# Nanobody substitutions at a sheet-and-helix surface of ferredoxin

The nanobody described here covers a surface of a Pseudomonadota ferredoxin where β-strands meet helices and loops, and where aromatic and aliphatic side chains lie among charged ones. All structures are computed models, and every binding outcome is a prediction drawn from them rather than a measurement.

Target sequence: MYVILTTKPDEFHTVMEDGVTSVESYDYIFYGRKRANFTIAQIDGAERITIVEDTPPNIVNKVPSKLFESFGTLEEARAELDTLTHYGSMDIELRLV

Starting nanobody (VHH) sequence: EVQLVESGGGLVQPGGSLRLSCAASGFKLSNSLSAWYRQAPGKGRELVAGINMFGATKYADSVKGRFTISRDNAKNTLYLQMNSLRPEDTAVYYCAAKVGYAYGGLVGRMYWGQGTLVTVSS

Predicted starting complex, target first:
Amino acid sequence: MYVILTTKPDEFHTVMEDGVTSVESYDYIFYGRKRANFTIAQIDGAERITIVEDTPPNIVNKVPSKLFESFGTLEEARAELDTLTHYGSMDIELRLV
Amino acid sequence: EVQLVESGGGLVQPGGSLRLSCAASGFKLSNSLSAWYRQAPGKGRELVAGINMFGATKYADSVKGRFTISRDNAKNTLYLQMNSLRPEDTAVYYCAAKVGYAYGGLVGRMYWGQGTLVTVSS
């Protein structure tokens, strides 16, 4: 089972804790600036995903892992990421990191 | 609770204009993939225009140059400006969003408004 986890600089980040394995990670570059990171991850027993808000009061959210859209294959997760990020003729790059 | 409420539909003559609004609650539109869809009688639902969380936009070929999607983040409202309307634009227009971004990931479900009817007729 694969999920897409997101970090948005200066807004929030996802913590890779035990039971979550990063498979592929991409920086989303929009008009020459990094605007987000998307990580395709496997959930191996984690019941909750930790998301930390990076603005005051810096809330820590424990989100049930079952609320995330899951994909049966890595190829399906990659295709969804492409759909989410490629709108119009904007200057867009997904950069593997 | 996620909620999307459309307004602004009505009867309009060919060549006329309408502006549709979609008030969103329970999530930030700036953290969503949001769109307008339409469904004409006897047809499937089709994408009209979309806007992603970064402001990039996408349009169906049939509406390019006539319709403009926009988002007001302060009002948490999605808009569709429809110009040069044609009889074939007659449909129920739906606001839709994927809102899974709000907690560091994609929540897998598309949320839909109730729809607003646009009729283009002389």
């Amino acid at each position: 089972m694969y999920v897409i986890l997101t970090t948005k600089p200066d807004e929030f980040h996802t913590v890779m804790e035990d039971g979550v394995t990063s498979v592929e990670s991409y920086d989303y570059i929009f008009y020459g600036r990094k605007r987000a990171n998307f990580t395709i991850a496997q959930i191996d027993g984690a019941e909750r995903i930790t998301i930390v808000e990076d603005t005051p009061p810096n809330i820590v959210n424990k989100v049930p892992s079952k609320l995330f859209e899951s994909f049966g294959t890595l190829e399906e997760a990659r295709a969804e990421l492409d759909t989410l990020t490629h709108y119009g003729s904007m200057d867009i790059e997904l950069r593997l990191v | 609770e996620v909620q999307l409420v459309e307004s602004g539909g009505g009867l309009v003559q060919p060549g006329g204009s309408l502006r549709l609004s979609c008030a969103a609650s329970g999530f930030k539109l700036s953290n969503s993939l949001s769109a307008w869809y339409r469904q004409a009688p006897g047809k499937g639902r089709e994408l009209v225009a979309g806007i992603n969380m970064f402001g990039a936009t996408k349009y169906a070929d049939s509406v390019k140059g006539r319709f403009t999607i926009s988002r007001d983040n302060a009002k948490n409202t999605l808009y569709l400006q429809m110009n040069s309307l044609r009889p074939e634009d007659t449909a129920v227009y739906y606001c839709a969003a994927k809102v899974g971004y709000a907690y560091g990931g994609l929540v897998g479900r598309m949320y839909w408004g109730q729809g607003t009817l646009v009729t283009v007729s002389s």

Numbering runs sequentially along each chain and follows no antibody scheme. All substitutions are in the binder's recognition loops, CDR1 to CDR3. Each design is made from, and compared with, the incumbent: the best design so far, initially the starting nanobody.

## 1. N52->W + L106->R

With N52->W + L106->R, predicted binding stays about level. CDR2 gains a large aromatic ring and CDR3 a positive charge, but neither this design nor the starting nanobody can be placed reliably on the target, so contacts offer no explanation. The starting nanobody remains the incumbent.

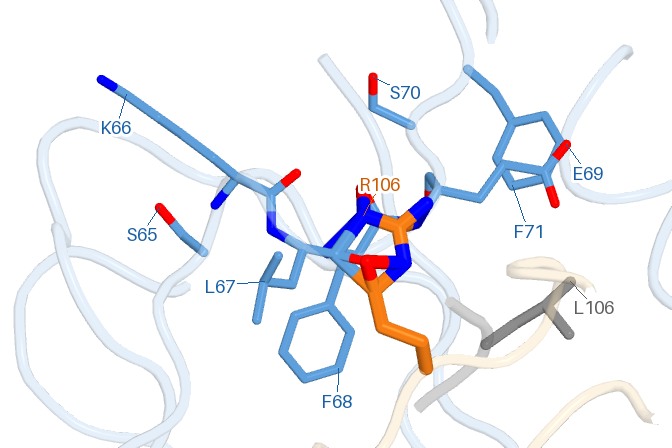
Close-up of L106->R, with the old side chain in gray, the new one in orange and target residues, including L67, F68 and E69, in blue. Each close-up shows one of several predicted models, with close polar atoms joined by dashes; the discussion ignores those that don't recur across predictions.

## 2. L33->W + V107->W + G108->Y

The mutant L33->W + V107->W + G108->Y is predicted to be roughly affinity-neutral. Aromatic side chains can bury considerable surface, yet adding them to CDR1 and CDR3 leaves the binding mode unresolved. None is retained.

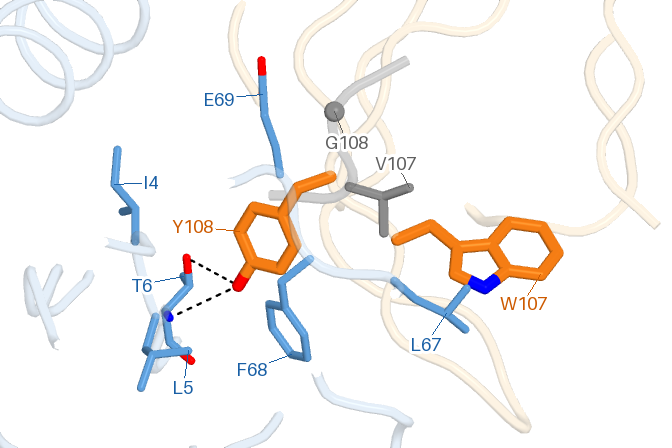
V107->W and G108->Y, shown with target I4, L5, T6, L67, F68 and E69.

## 3. L33->I + K58->Y + Y101->Q

Following L33->I + K58->Y + Y101->Q, computed affinity decreases relative to the incumbent. The design alters side-chain branching in CDR1, removes a charge from CDR2 and takes a ring from CDR3. Without a dependable model of the complex, the loss cannot be traced to any of these. The set is discarded.

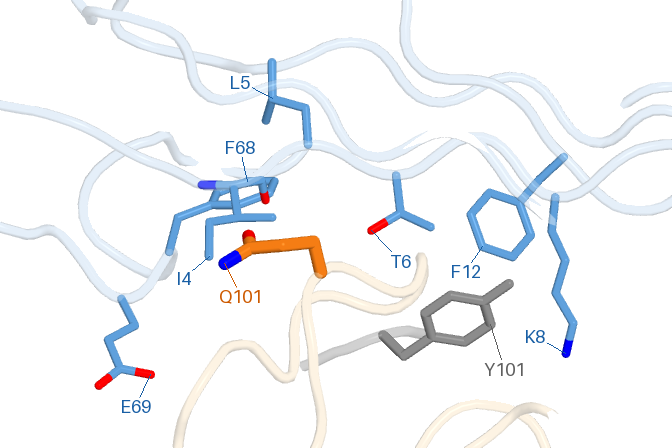
Y101->Q, shown with target residues including T6, K8, F12 and F68.

## 4. Y103->F

Y103->F is expected to leave the binder on par with the incumbent. It removes only a hydroxyl from this CDR3 side chain, and the binder's placement remains uncertain. Tyrosine stays.

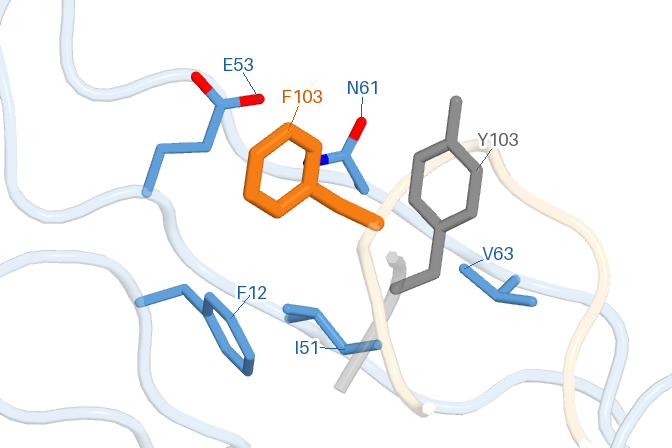
Y103->F, shown with target F12, I51, E53, N61 and V63.

## 5. Y103->P

With Y103->P, predicted binding goes up. The binder now takes a defined position, in which P103 only grazes target E53 and N61. Because proline restricts the backbone and phenylalanine makes little difference here, the gain plausibly reflects the shape of CDR3 more than direct contact. This design becomes the incumbent.

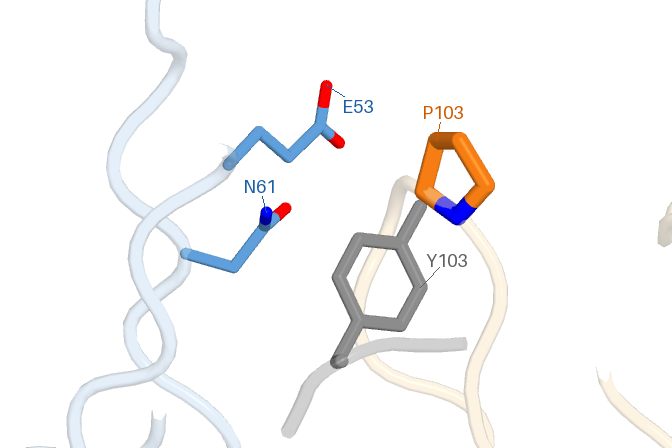
Y103->P beside target E53 and N61, with the old binder laid onto the new pose.

## 6. G100->L + L106->R + V107->I

The prediction classifies G100->L + L106->R + V107->I as affinity-enhancing. In CDR3, positions 100 and 106 previously lack persistent contacts; now L100 rests against target L84, and R106 brushes target L67. I107 keeps valine's contact with target F68, reaches target V63 and forms backbone-to-backbone hydrogen bonds with target L67 and E69.

Added nonpolar packing and backbone pairing probably outweigh the loss of a hydrogen bond from binder N52 to the backbone of target L84, although no substitution is isolated. All three are carried forward.

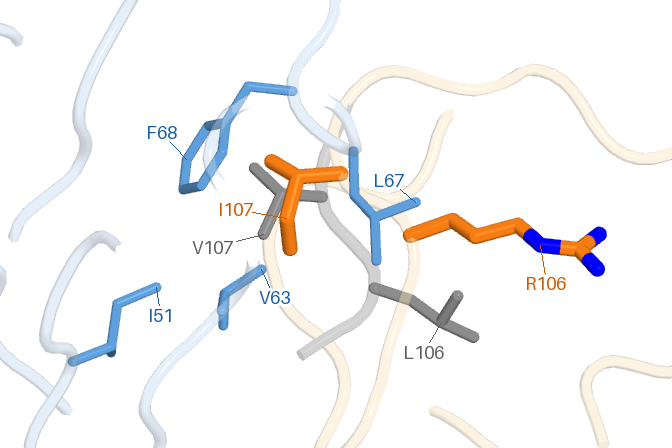
V107->I and L106->R, shown with target I51, V63, L67 and F68.

## 7. N52->L + F54->L + A56->S

Modeled affinity after N52->L + F54->L + A56->S falls far below that of the incumbent. In CDR2, F54 lies against target K8, Y28, F30, R35 and A36, whereas leucine misses K8 and A36. A56 packs against target F30 and Y87, whereas serine only skims target F30, S89 and I92.

L52 adds target T85 and H86 to the existing Y87 contact, and binder N31 gains a hydrogen bond to target E11. Poorer filling of the aromatic patch may outweigh these additions. The design is dropped.

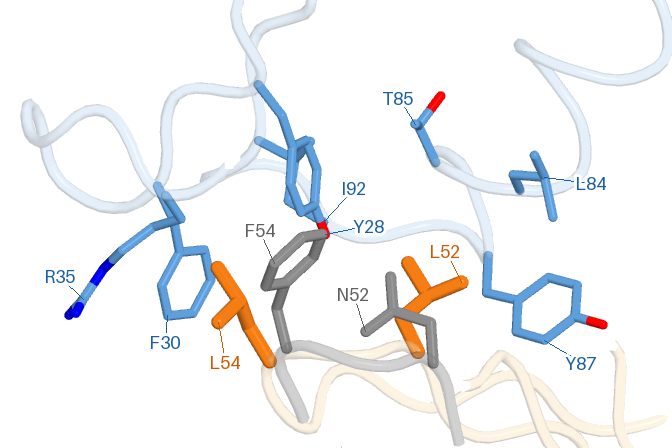
F54->L and N52->L, shown with target residues including Y28, F30, R35, T85 and Y87.

## 8. N31->Y + A102->G + I107->V

N31->Y + A102->G + I107->V is predicted to make the binder inferior to the incumbent. In CDR1, Y31 packs against target K8 and E11 as well as F12, but trades asparagine's hydrogen bond to K8 for one to E11. V107 keeps target F68 while losing target V63 and the backbone pairing. Position 102 has no lasting contact in either form, though glycine may loosen CDR3. Any of these changes could contribute, and none is kept.

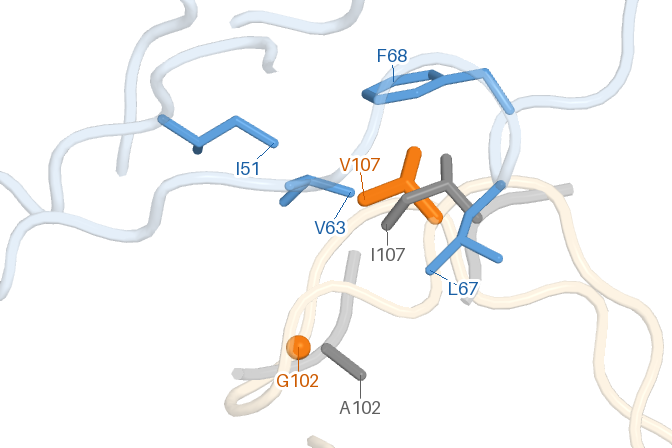
I107->V and A102->G, shown with target I51, V63, L67 and F68.

## 9. R109->S

With R109->S, predicted binding hardly moves. Arginine at this CDR3 position makes glancing contact with target L67, and serine does the same with target E69, so neither appears to contribute much here. Binder K98 gains packing against target L84 without evident benefit. The incumbent stands.

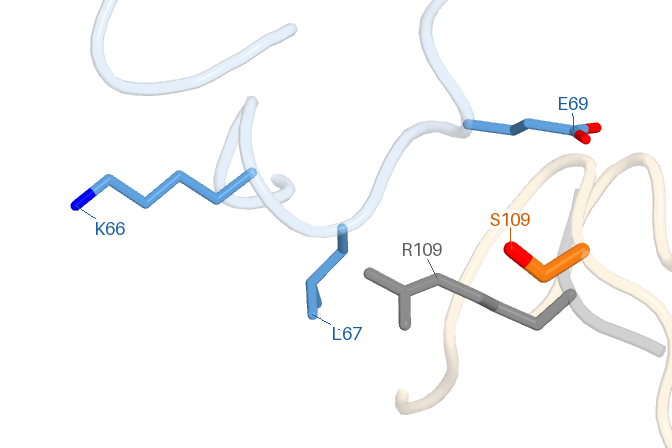
R109->S, shown with target K66, L67 and E69.

## 10. I107->P

The mutant I107->P is computed to be about affinity-neutral. Proline preserves packing against target V63 and F68 and the backbone hydrogen bond with target E69. The bond with target L67 disappears, consistent with proline's lack of an amide hydrogen. The retained packing, perhaps helped by a new backbone bond between binder T57 and target G88, may explain the tolerance. Isoleucine stays.

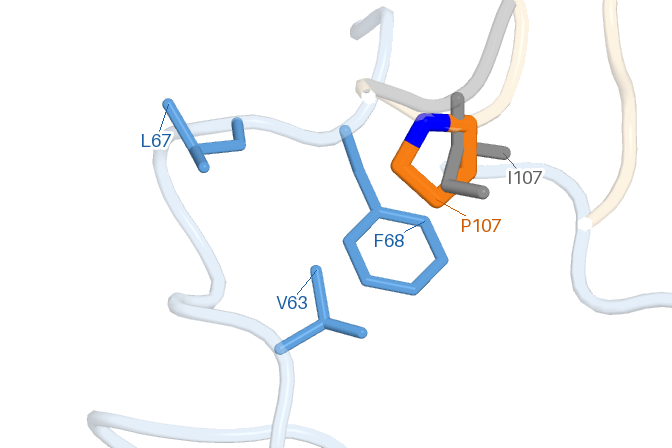
I107->P, shown with target V63, L67 and F68.

## 11. K28->T + F54->Y + G105->M

Following K28->T + F54->Y + G105->M, predicted affinity decreases sharply, and the binder no longer has a reliable placement. In the incumbent, binder K28 and G105 only brush target E11 and L67, respectively, while F54 is surrounded by the patch around target Y28 and F30. An added hydroxyl might fit poorly there, but replacing glycine could also distort CDR3. The set is rejected.

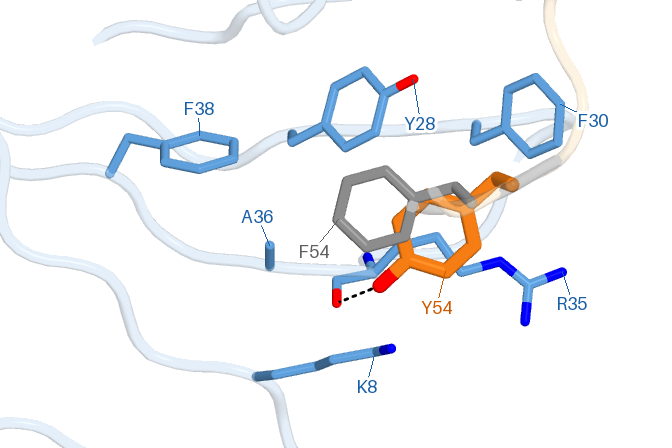
F54->Y, shown with target K8, Y28, F30, R35, A36 and F38.

## 12. N31->Y + N52->Y

N31->Y + N52->Y is expected to give a weaker binder than the incumbent. Y31 again hydrogen-bonds to target E11 instead of K8. Y52 spreads from target Y87 onto T85 and H86, while binder L33 loses its packing against Y87. The larger rings seem to gain contacts at the expense of more useful ones. Both asparagines remain.

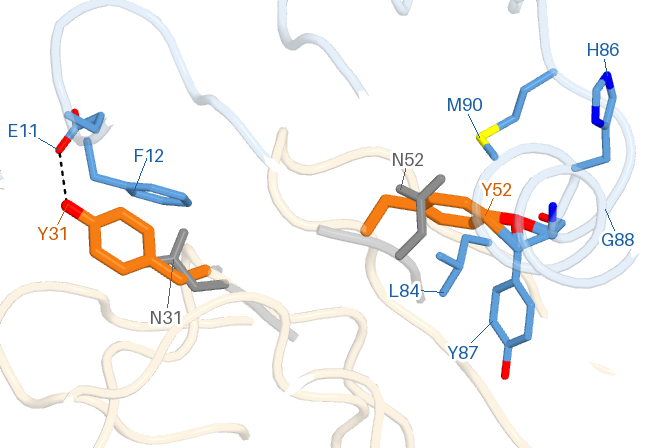
N52->Y and N31->Y, shown with target residues including E11, F12, H86 and Y87.

## 13. V99->P + R109->S

With V99->P + R109->S, predicted binding rises. Position 99 has no sustained target contact before or after, but the neighboring L100 now also packs against target T6 and F38. S109 replaces arginine's light contact with target L67 by a hydrogen bond to target E69, which loses its salt bridge to binder K98.

Since R109->S alone is neutral in design 9, the gain appears to require P99, by itself or together with serine. Proline may hold CDR3 in a shape that seats its neighbors better. This design becomes the incumbent.

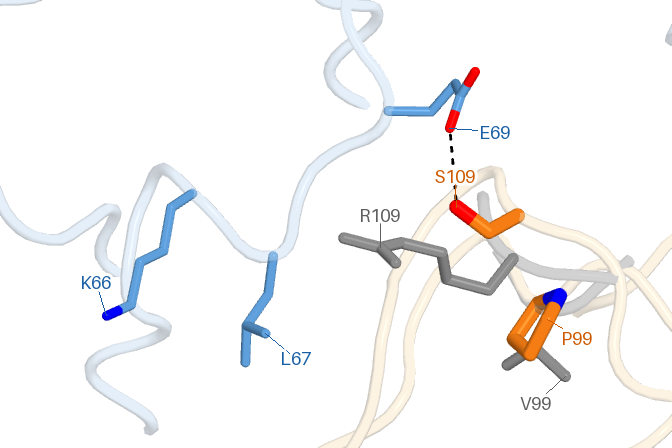
R109->S and V99->P, shown with target K66, L67 and E69.

## 14. S34->R + G108->D

The prediction classifies S34->R + G108->D as strongly affinity-reducing. Binder S34 in CDR1 and G108 in CDR3 lie just within reach of target Y87 and E69, respectively. Arginine may crowd the interface and aspartate may repel E69, but the new complex is too uncertain to support either explanation. Neither substitution is retained.

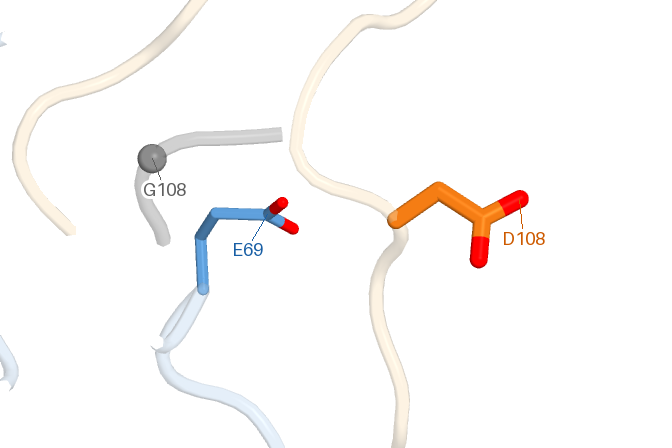
G108->D beside target E69, with the variant laid onto the earlier design's pose.

## 15. I51->M

Computed affinity following I51->M is roughly maintained. Binder I51, in CDR2, has only marginal contact with target Y87, and methionine has none that persists, suggesting that this side chain contributes little to the interface. The incumbent is unchanged.

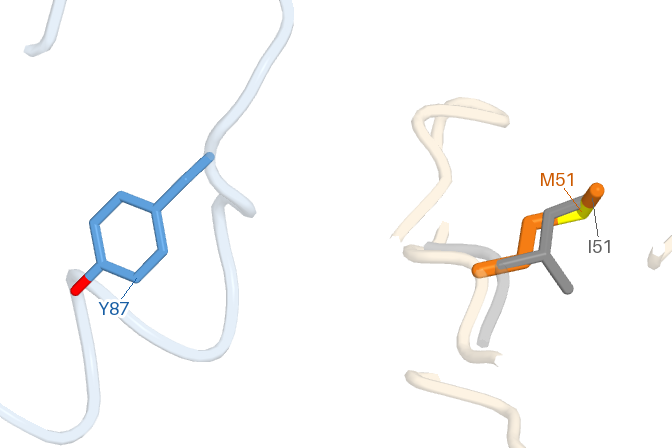
Binder I51->M, shown with target Y87.

## 16. I107->K

I107->K is predicted to make the binder far inferior to the incumbent. Lysine keeps the backbone bonds with target L67 and E69 and the contact with F68, but lies against target I51 instead of V63. Target E69 loses its hydrogen bond to binder S109 and regains its salt bridge to K98, while binder R106 settles against target L67.

The likely cost is placing a charge among nonpolar side chains, which backbone pairing does not appear to offset. Isoleucine is kept.

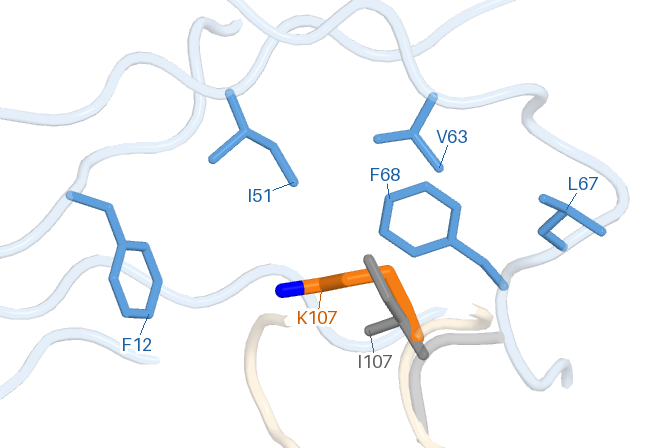
I107->K, shown with target F12, I51, V63, L67 and F68.

## 17. N31->M + K98->R + Y101->F

With N31->M + K98->R + Y101->F, predicted binding drops steeply, and no trustworthy bound arrangement emerges. In the incumbent, N31 hydrogen-bonds to target K8, K98 forms a salt bridge with target E80, and Y101 hydrogen-bonds to target E53. Methionine and phenylalanine lack the original polar groups, and arginine changes the geometry of the charge. Disrupted polar pairing is a plausible cause, though the individual effects cannot be separated. The design is discarded.

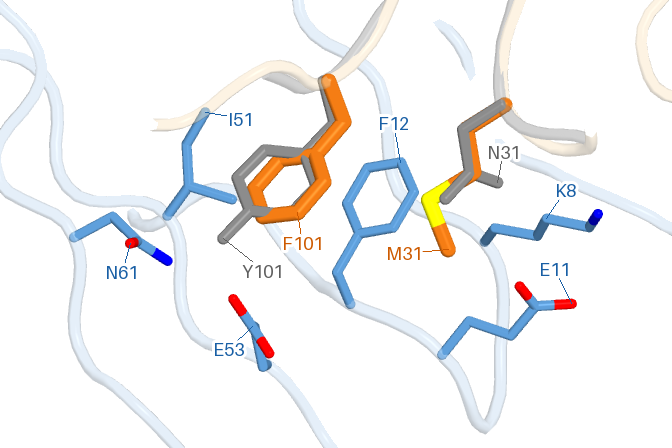
Y101->F and N31->M, shown with target residues including K8, F12, I51 and E53.

## 18. R106->L + I107->V

The mutant R106->L + I107->V is computed to be strongly affinity-reducing. Restoring these starting residues removes the faint contact of position 106 with target L67, and costs position 107 its backbone pairing and its contact with target V63. Binder L100 also loses target T6 and F38, and S109 loses its bond to target E69.

Gained contacts of binder K98 with target E69 and binder Y101 with target N61 do not compensate. The pattern suggests a wider shift of CDR3, with valine the likelier cause, although it is not tested alone. The incumbent stands.

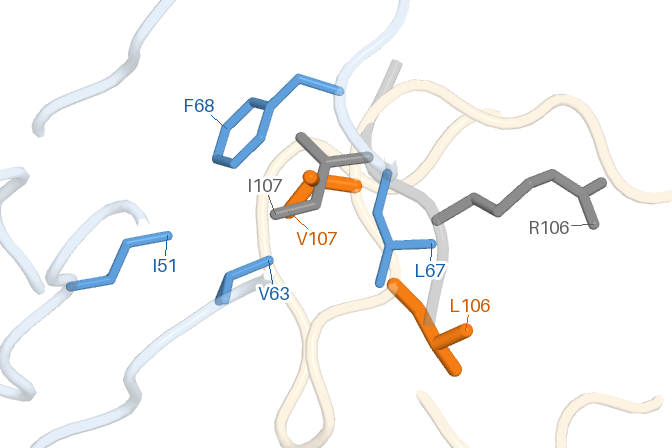
I107->V and R106->L, shown with target I51, V63, L67 and F68.

## The final design and the target's preferences

Design 13 is the best overall and is predicted to bind far better than the starting nanobody, with moderate confidence in its modeled interface. It carries V99->P + G100->L + Y103->P + L106->R + V107->I + R109->S.

Final sequence: EVQLVESGGGLVQPGGSLRLSCAASGFKLSNSLSAWYRQAPGKGRELVAGINMFGATKYADSVKGRFTISRDNAKNTLYLQMNSLRPEDTAVYYCAAKPLYAPGGRIGSMYWGQGTLVTVSS

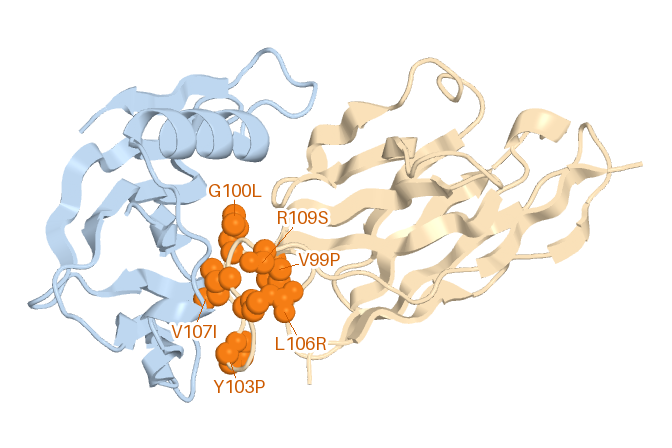
The whole final complex, with the target in pale blue, the binder in pale orange and side chains that differ from the start as orange spheres.

The predictions favor a CDR3 that presents nonpolar side chains from a restrained backbone. Binder L100 meets target T6, F38 and L84, while I107 covers target V63 and F68 and pairs with the backbone of L67 and E69. Position 107 appears to need a nonpolar residue that reaches V63, as isoleucine and proline do. Prolines at binder positions 99 and 103 probably help through loop shape.

Elsewhere, the favored binder places F54 against target Y28, F30, R35 and A36, with the small A56 nearby, and surrounds target Y87 with L33, N52, A56 and K58. It also matches target charges with polar partners: binder N31 with target K8, K98 with target E80, Y101 with target E53 and S109 with target E69.

The predictions disfavor lysine at binder position 107. On the less direct evidence of combined substitutions, they also argue against valine at 107, replacing F54 or Y101, enlarging N31 or N52, and introducing charges at the small residues S34 and G108.